A binder for this site on the acyl-homoserine-lactone synthase of Yersinia ruckeri faces a mixed surface, where aromatic and aliphatic side chains lie among carboxylates and a few arginines. Covering nonpolar groups is generally favorable, but polar groups stripped of water need new partners. No experimental measurements were used, so all structures and binding effects here are computational predictions.

Target sequence: MLEIFDVSYEELMDMRSDDLYRLRKKTFKDRLQWAVNCSNDMEFDEYDNPNTRYLLGIYGNQLICSVRFIELHRPNMITHTFNAQFDDIILPEGNYIESSRFFVDKSGAKTLLGNRYPISYVLFLAVINYTRHHKHTGIYTIVSRAMLTILKRSGWQFDVIKEAFVSEKERIYLLRLPVDKHNQALLASQVNQVLQGSDSALLAWPISLPVIPELV

Starting minibinder, 67 residues: MKAVWILVYQKDNPREVLKERLKDIPPGEKAPYRLVIVDEDGNSRRYKLPPMTVEELIEFVKEVIAQ

The predicted pose of the binder on its target:
Amino acid sequence: MLEIFDVSYEELMDMRSDDLYRLRKKTFKDRLQWAVNCSNDMEFDEYDNPNTRYLLGIYGNQLICSVRFIELHRPNMITHTFNAQFDDIILPEGNYIESSRFFVDKSGAKTLLGNRYPISYVLFLAVINYTRHHKHTGIYTIVSRAMLTILKRSGWQFDVIKEAFVSEKERIYLLRLPVDKHNQALLASQVNQVLQGSDSALLAWPISLPVIPELV
Amino acid sequence: MKAVWILVYQKDNPREVLKERLKDIPPGEKAPYRLVIVDEDGNSRRYKLPPMTVEELIEFVKEVIAQ
């Protein structure tokens, strides 16, 4: 079973976060070549703090995927790291969260779950299920062009608030991701095209989904 | 020693689920489990356990679920 559940910063630190932060470095520094801070072969920043929550996707005690959440009213990447790009944006009041550091360990997912396992769409479904379970109003996130493309393919209907440049040829996109039942159903349907699971399992929090059986 | 995360639903049979998910852990080997027990509403109880065997973990989960 692939299992996706949330942990607090304290829970993560109590078990040593090295596996998570090493996979973040491998993804964002080594593969994507983002300008991130790294120390001792790990990537973490000031938004990894006691107010932070994480989703962990685990199969056979291996970390496959993760995403980070911060309450939108707290210091976050939109208001601080990318302030110069988004200082003209008025963020809403209320129970919104910011997501960041969305990643899949592509080699691990291929090896353990198979080539056709829809791991990115499963993690999107987990994000919307978590957000609805905890009664958050919605999600703000800054994404790359590559992530924007994946989100559009998933069928998640969202708003592009602003496009900005981080360099002459590199753009980032501030998104508002709605967490309504219609979008939840669209994501669940996308995942179900491959997994052929029950609708109740796809709409639950936490998520526990089978690995795709081979046709025999 | 690396922690072993385990998620169990309150409606599960603990022995069946844990023996299957932890089948690669040698009998009698102790591991530091991080246990998440999920009720039917999706709420969780969390346990940081000292190093224990799979059989000790099964008995702990059976006791907690029976509460």

Each design was made from, and compared with, the best one so far, called the reference. Mutations always refer to the binder.

## Design 1: L7K, R34F, Y47F

With L7K, R34F and Y47F swapped in, the protein ended up a stronger predicted binder. On strand 1, Lys7 kept leucine's packing against target Glu3, Phe5 and Pro206, adding a salt bridge to Glu3 and a hydrogen bond to the Ile4 backbone. Lysine can do both jobs because its charge tips a hydrocarbon chain. On strand 2, Phe34 rested against target Met15, which arginine had only grazed, while position 47 made no lasting contact. No mutation was tested alone, and all three were carried forward.

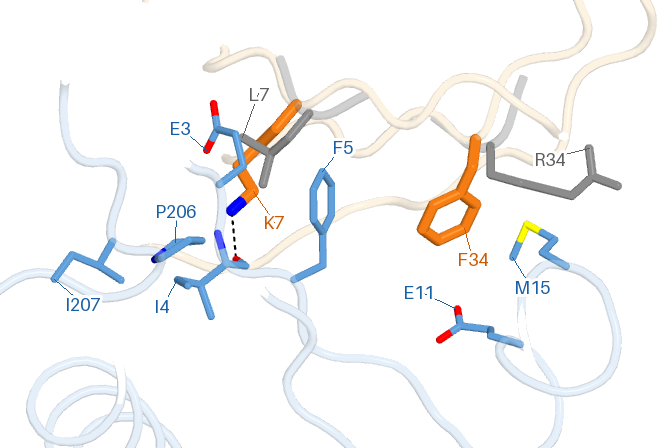
L7K and R34F, with old side chains gray, new ones orange, and target residues including Glu3, Phe5 and Met15 blue. In every panel, a dashed line is a polar contact in that particular model; a bond that most other predictions lack is treated as absent in the text.

## Design 2: F34R, E63K, A66S

Predicted binding by the F34R, E63K, A66S variant trailed far behind the reference. Arg34 traded packing against target Met15 for a salt bridge to Asp14, whereas positions 63 and 66, on helix 2, stayed off the interface. The ion pair was probably a poor substitute for nonpolar contact.

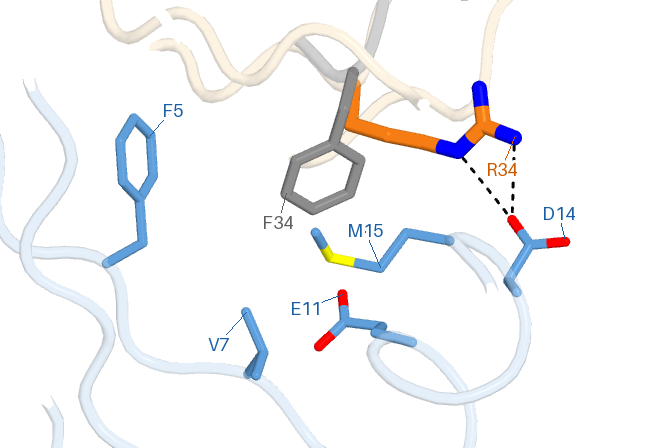
F34R near target Val7, Asp14 and Met15.

## Design 3: S44Q

Computed binding strength for S44Q seemed higher than for the reference. Ser44, on strand 3, had no steady partner, but glutamine hydrogen-bonded to target Asp6 and lay against Pro206. Its extra length apparently bridged a gap that serine could not. This design became the reference.

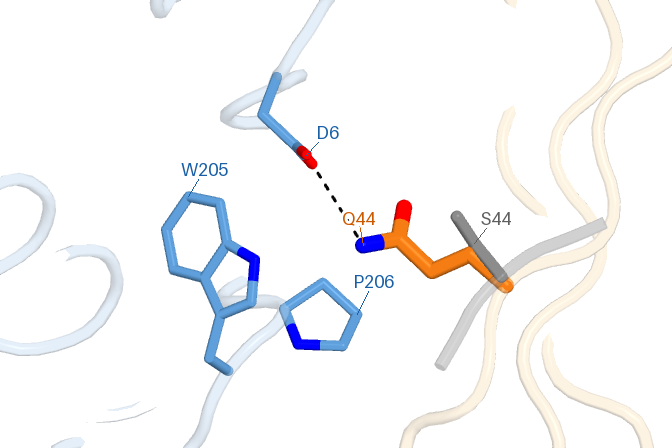
S44Q near target Asp6, Trp205 and Pro206.

## Design 4: E29K, A31V, R46K

Swapping in E29K, A31V and R46K left predicted binding much like that of the reference, which was retained. Neither loop position, 29 or 31, engaged the target. On strand 3, Lys46 preserved arginine's salt bridges to target Asp6 and Glu11 and its hydrogen bond to the Asp6 backbone, suggesting that either cation could serve.

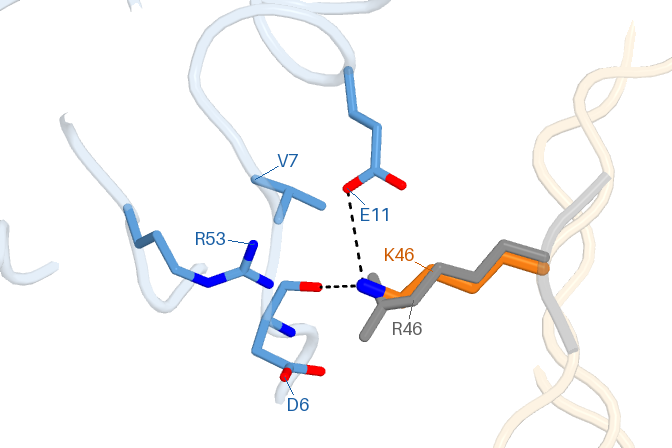
R46K near target Asp6, Glu11 and Arg53.

## Design 5: A31V, E63K, V64A

Modelled binding by the A31V, E63K, V64A variant resembled that of the reference. These loop and helix 2 positions had no steady target contact before or after, and the mutations were not kept.

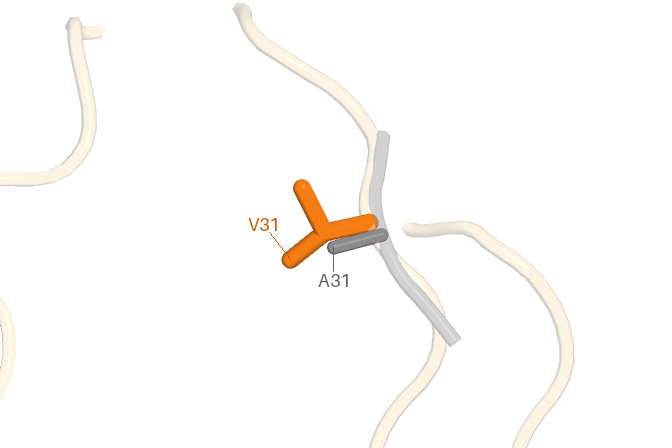
A31V, with no target residue close enough to draw.

## Design 6: I6Y

Predicted binding strength for I6Y seemed lower than for the reference. Both side chains at this strand 1 position merely brushed target Phe5, so direct contacts did not explain the drop. The cost may have been indirect, since binder Lys7 lost its salt bridge to target Glu3, and binder Tyr9 its hydrogen bond to target Ser208.

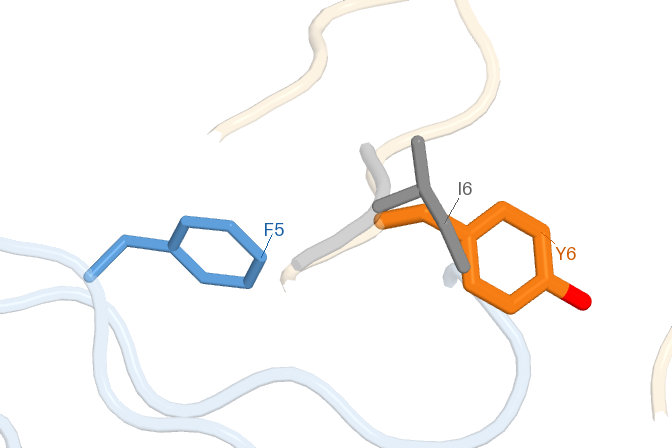
I6Y near target Phe5.

## Design 7: K2E

With K2E swapped in, the protein was expected to bind about as well as the reference. In its loop, Lys2 had paired with target Asp19 while sitting near the like-charged Arg16. Glutamate reversed that arrangement. Each charge thus met one attraction and one repulsion, which plausibly explained the tie, and lysine stayed.

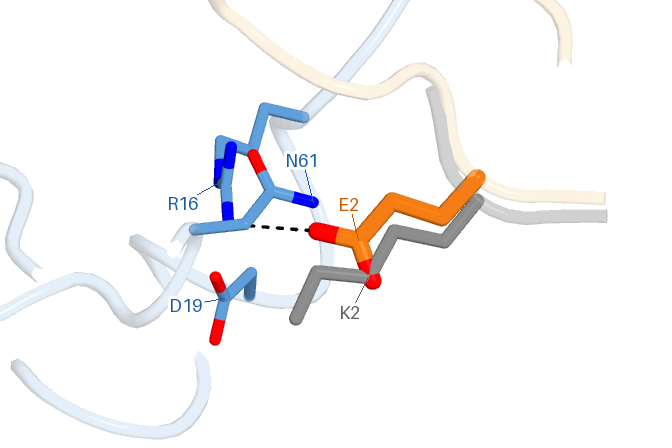
K2E near target Arg16, Asp19 and Asn61.

## Design 8: N13D, E63K, V64A

Computed binding by the N13D, E63K, V64A variant resembled that of the reference. Neither loop position 13 nor the two helix 2 positions held a target contact with either side chain, and the reference stood.

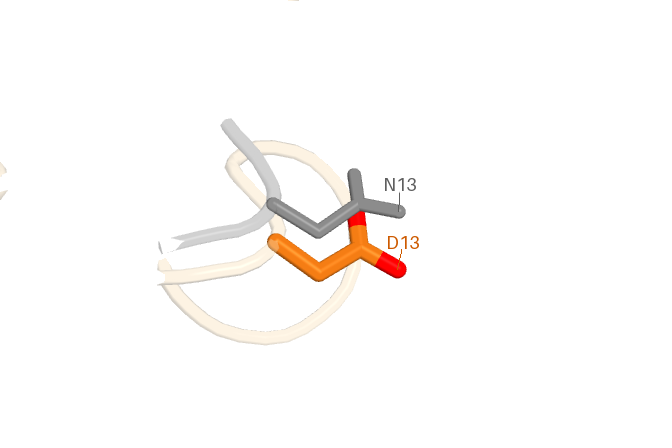
N13D, with no target residue within drawing range.

## Design 9: R46K

Predicted binding strength for R46K alone seemed level with the reference. Lysine kept the salt bridge to target Glu11 and the hydrogen bond to the Asp6 backbone, although this time it lacked the Asp6 salt bridge. It again looked an adequate substitute, but Arg46 was retained.

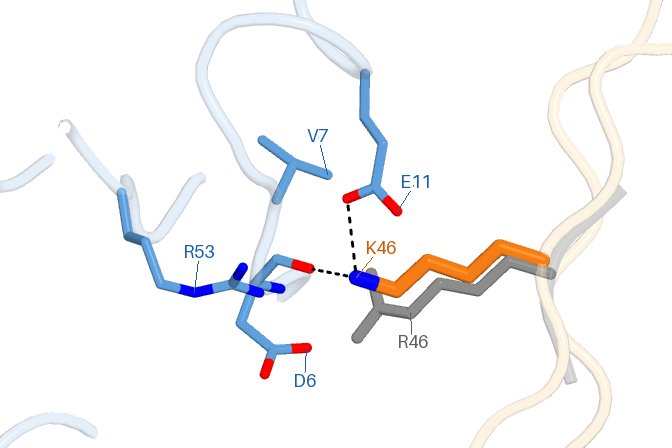
R46K beside target Asp6, Val7, Glu11 and Arg53.

## Design 10: K2R, W5L, F34N

Swapping in K2R, W5L and F34N gave a far weaker predicted binder. Trp5, on strand 1, had nestled among target Phe5, Val7, Met15, Arg16, Leu56 and Ile58, of which leucine reached only Phe5 and Met15. Asn34 gave up phenylalanine's packing against target Val7 and Met15. Arg2 gained contacts with target Met15 and Asp18, but also approached the like-charged Arg22. Lost hydrophobic coverage was the likeliest cause, though the individual costs could not be separated.

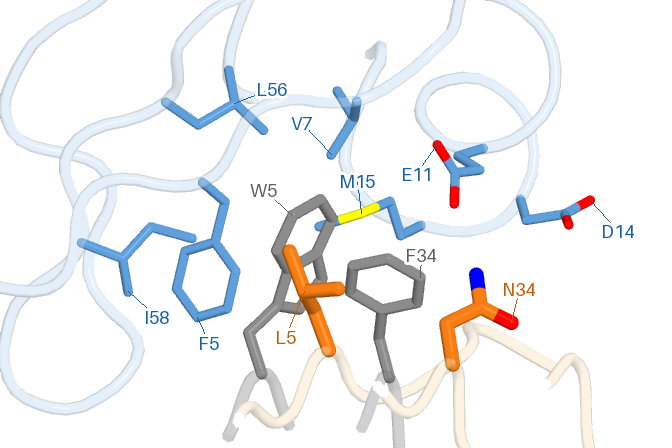
W5L and F34N near target Phe5, Val7, Met15, Leu56 and Ile58.

## Design 11: R46S

Modelled binding by R46S trailed that of the reference. Serine offered a hydrogen bond to target Glu11 in place of arginine's salt bridges to Asp6 and Glu11, and binder Gln44 lost its packing against target Pro206. Read alongside R46K, this suggested that these carboxylates favored a long, positive side chain.

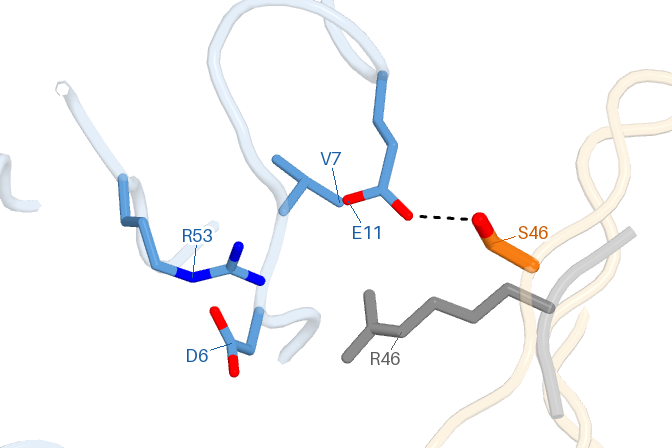
R46S near target Asp6, Glu11 and Arg53.

## Design 12: Y9S, F34R, Q44L

Predicted binding strength for the Y9S, F34R, Q44L variant seemed far lower than for the reference. The mutations spanned all three strands, replacing the partners of target Ser208 (Tyr9), Val7 and Met15 (Phe34), and Asp6 and Pro206 (Gln44). The binder could not be placed reliably, so its new contacts were unknown.

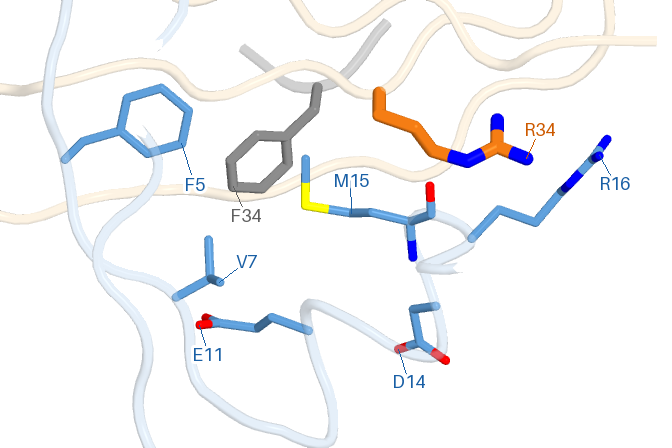
F34R shown with target Val7, Asp14 and Met15.

## Design 13: Y9T, Y33F, G42F

With Y9T, Y33F and G42F, the protein ended up a weaker predicted binder. Thr9 lost tyrosine's hydrogen bond to target Ser208 and had no other steady contact. Position 33 still only skimmed target Met15, while Phe42, on strand 3, gained packing against target Ala204. Shortening residue 9 may have mattered, but that hydrogen bond had also vanished in neutral designs, making its loss an incomplete explanation.

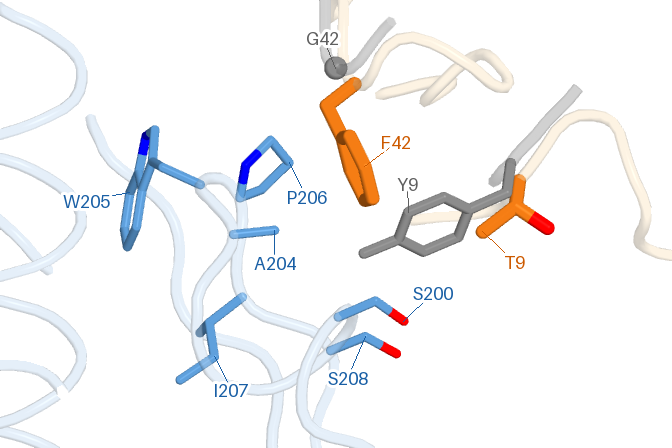
G42F and Y9T near target Ala204, Pro206 and Ser208.

## Design 14: K2Q, G42V, Q44F

Computed binding by the K2Q, G42V, Q44F variant fell far short of the reference. Gln2 exchanged the salt bridge to target Asp19 for a hydrogen bond to Arg16. Val42 met target His133 and Trp205, where glycine had made little contact. Phe44 lay against target Trp205 and Pro206 but could not hydrogen-bond to Asp6. Losing that polar partner, or crowding the glycine site, may have outweighed the added packing.

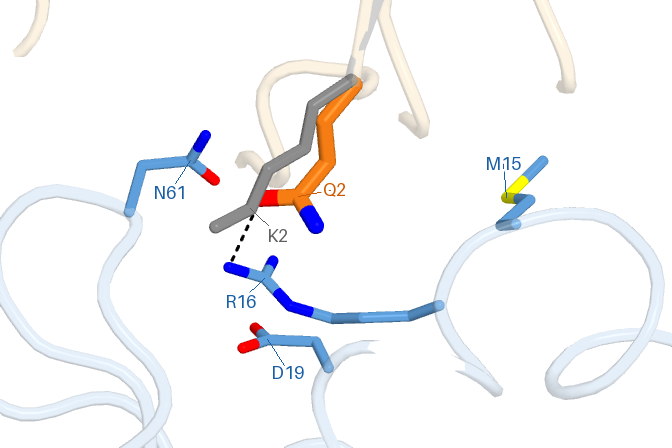
K2Q near target Arg16 and Asp19.

## Design 15: K7N, Y9N, V38L

Predicted binding strength for the K7N, Y9N, V38L variant seemed far below the reference. Lys7 had engaged target Glu3, Phe5 and nearby backbone, Tyr9 had reached target Ser208, and Val38, on strand 2, had touched target Pro206. The asparagines may have been too short, but no dependable model of the complex emerged to support this.

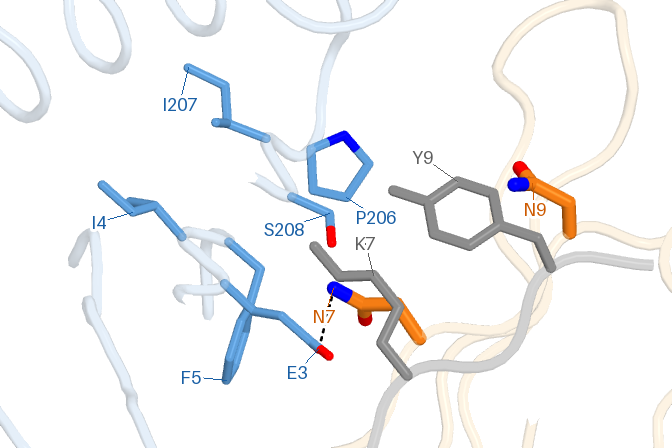
K7N and Y9N shown with target Glu3, Phe5 and Ser208.

## Design 16: A31V, K62E, V64A

Swapping in A31V, K62E and V64A gave a slightly stronger predicted binder, which became the reference. None of these loop or helix 2 positions steadily touched the target before or after, so contacts did not explain the small gain.

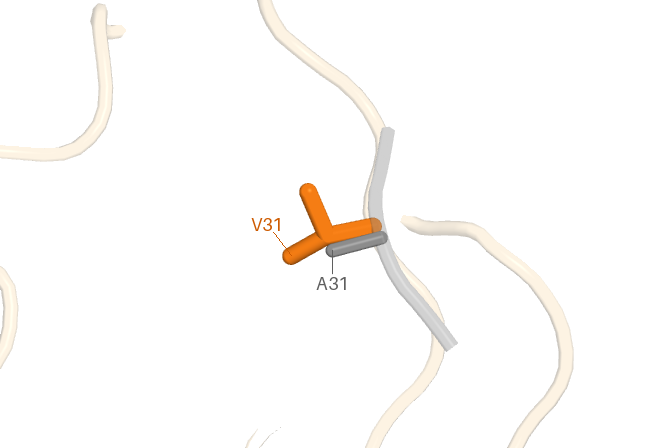
A31V, with no target residue near enough to show.

## What the target wants

Design 16 was the best overall, with far better predicted binding than the start and a confidently modelled interface. It carried L7K, A31V, R34F, S44Q, Y47F, K62E and V64A.

Final sequence: MKAVWIKVYQKDNPREVLKERLKDIPPGEKVPYFLVIVDEDGNQRRFKLPPMTVEELIEFVEEAIAQ

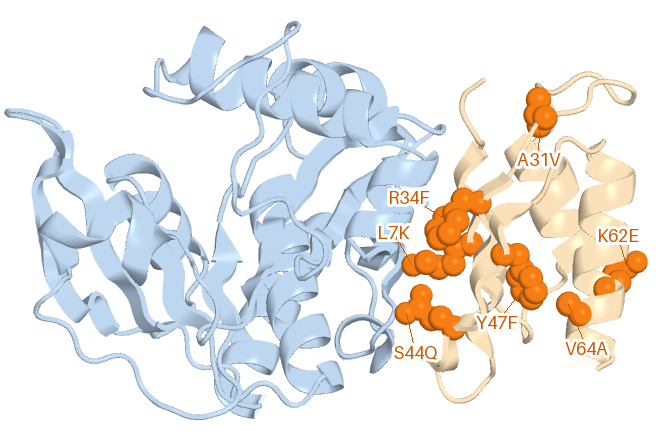
The final complex, with the target pale blue, the binder pale orange, and side chains differing from the start as orange spheres.

The predictions favored binder strands that combined aromatic packing with long polar side chains. Binder Trp5 and Phe34 covered the nonpolar patch around target Val7 and Met15, while binder Lys7 paired with target Glu3 and binder Tyr9 reached target Ser208, although these positions were only mutated in combination. Single mutations gave clearer support for glutamine at binder position 44, beside target Asp6, and arginine or lysine at 46, facing target Asp6 and Glu11. Binder position 2 tolerated either charge.

The predictions disfavored tyrosine at binder position 6 and serine at 46, along with combinations that shrank Trp5 or Tyr9, made position 34 polar or charged, or put hydrophobic bulk at 42 or 44.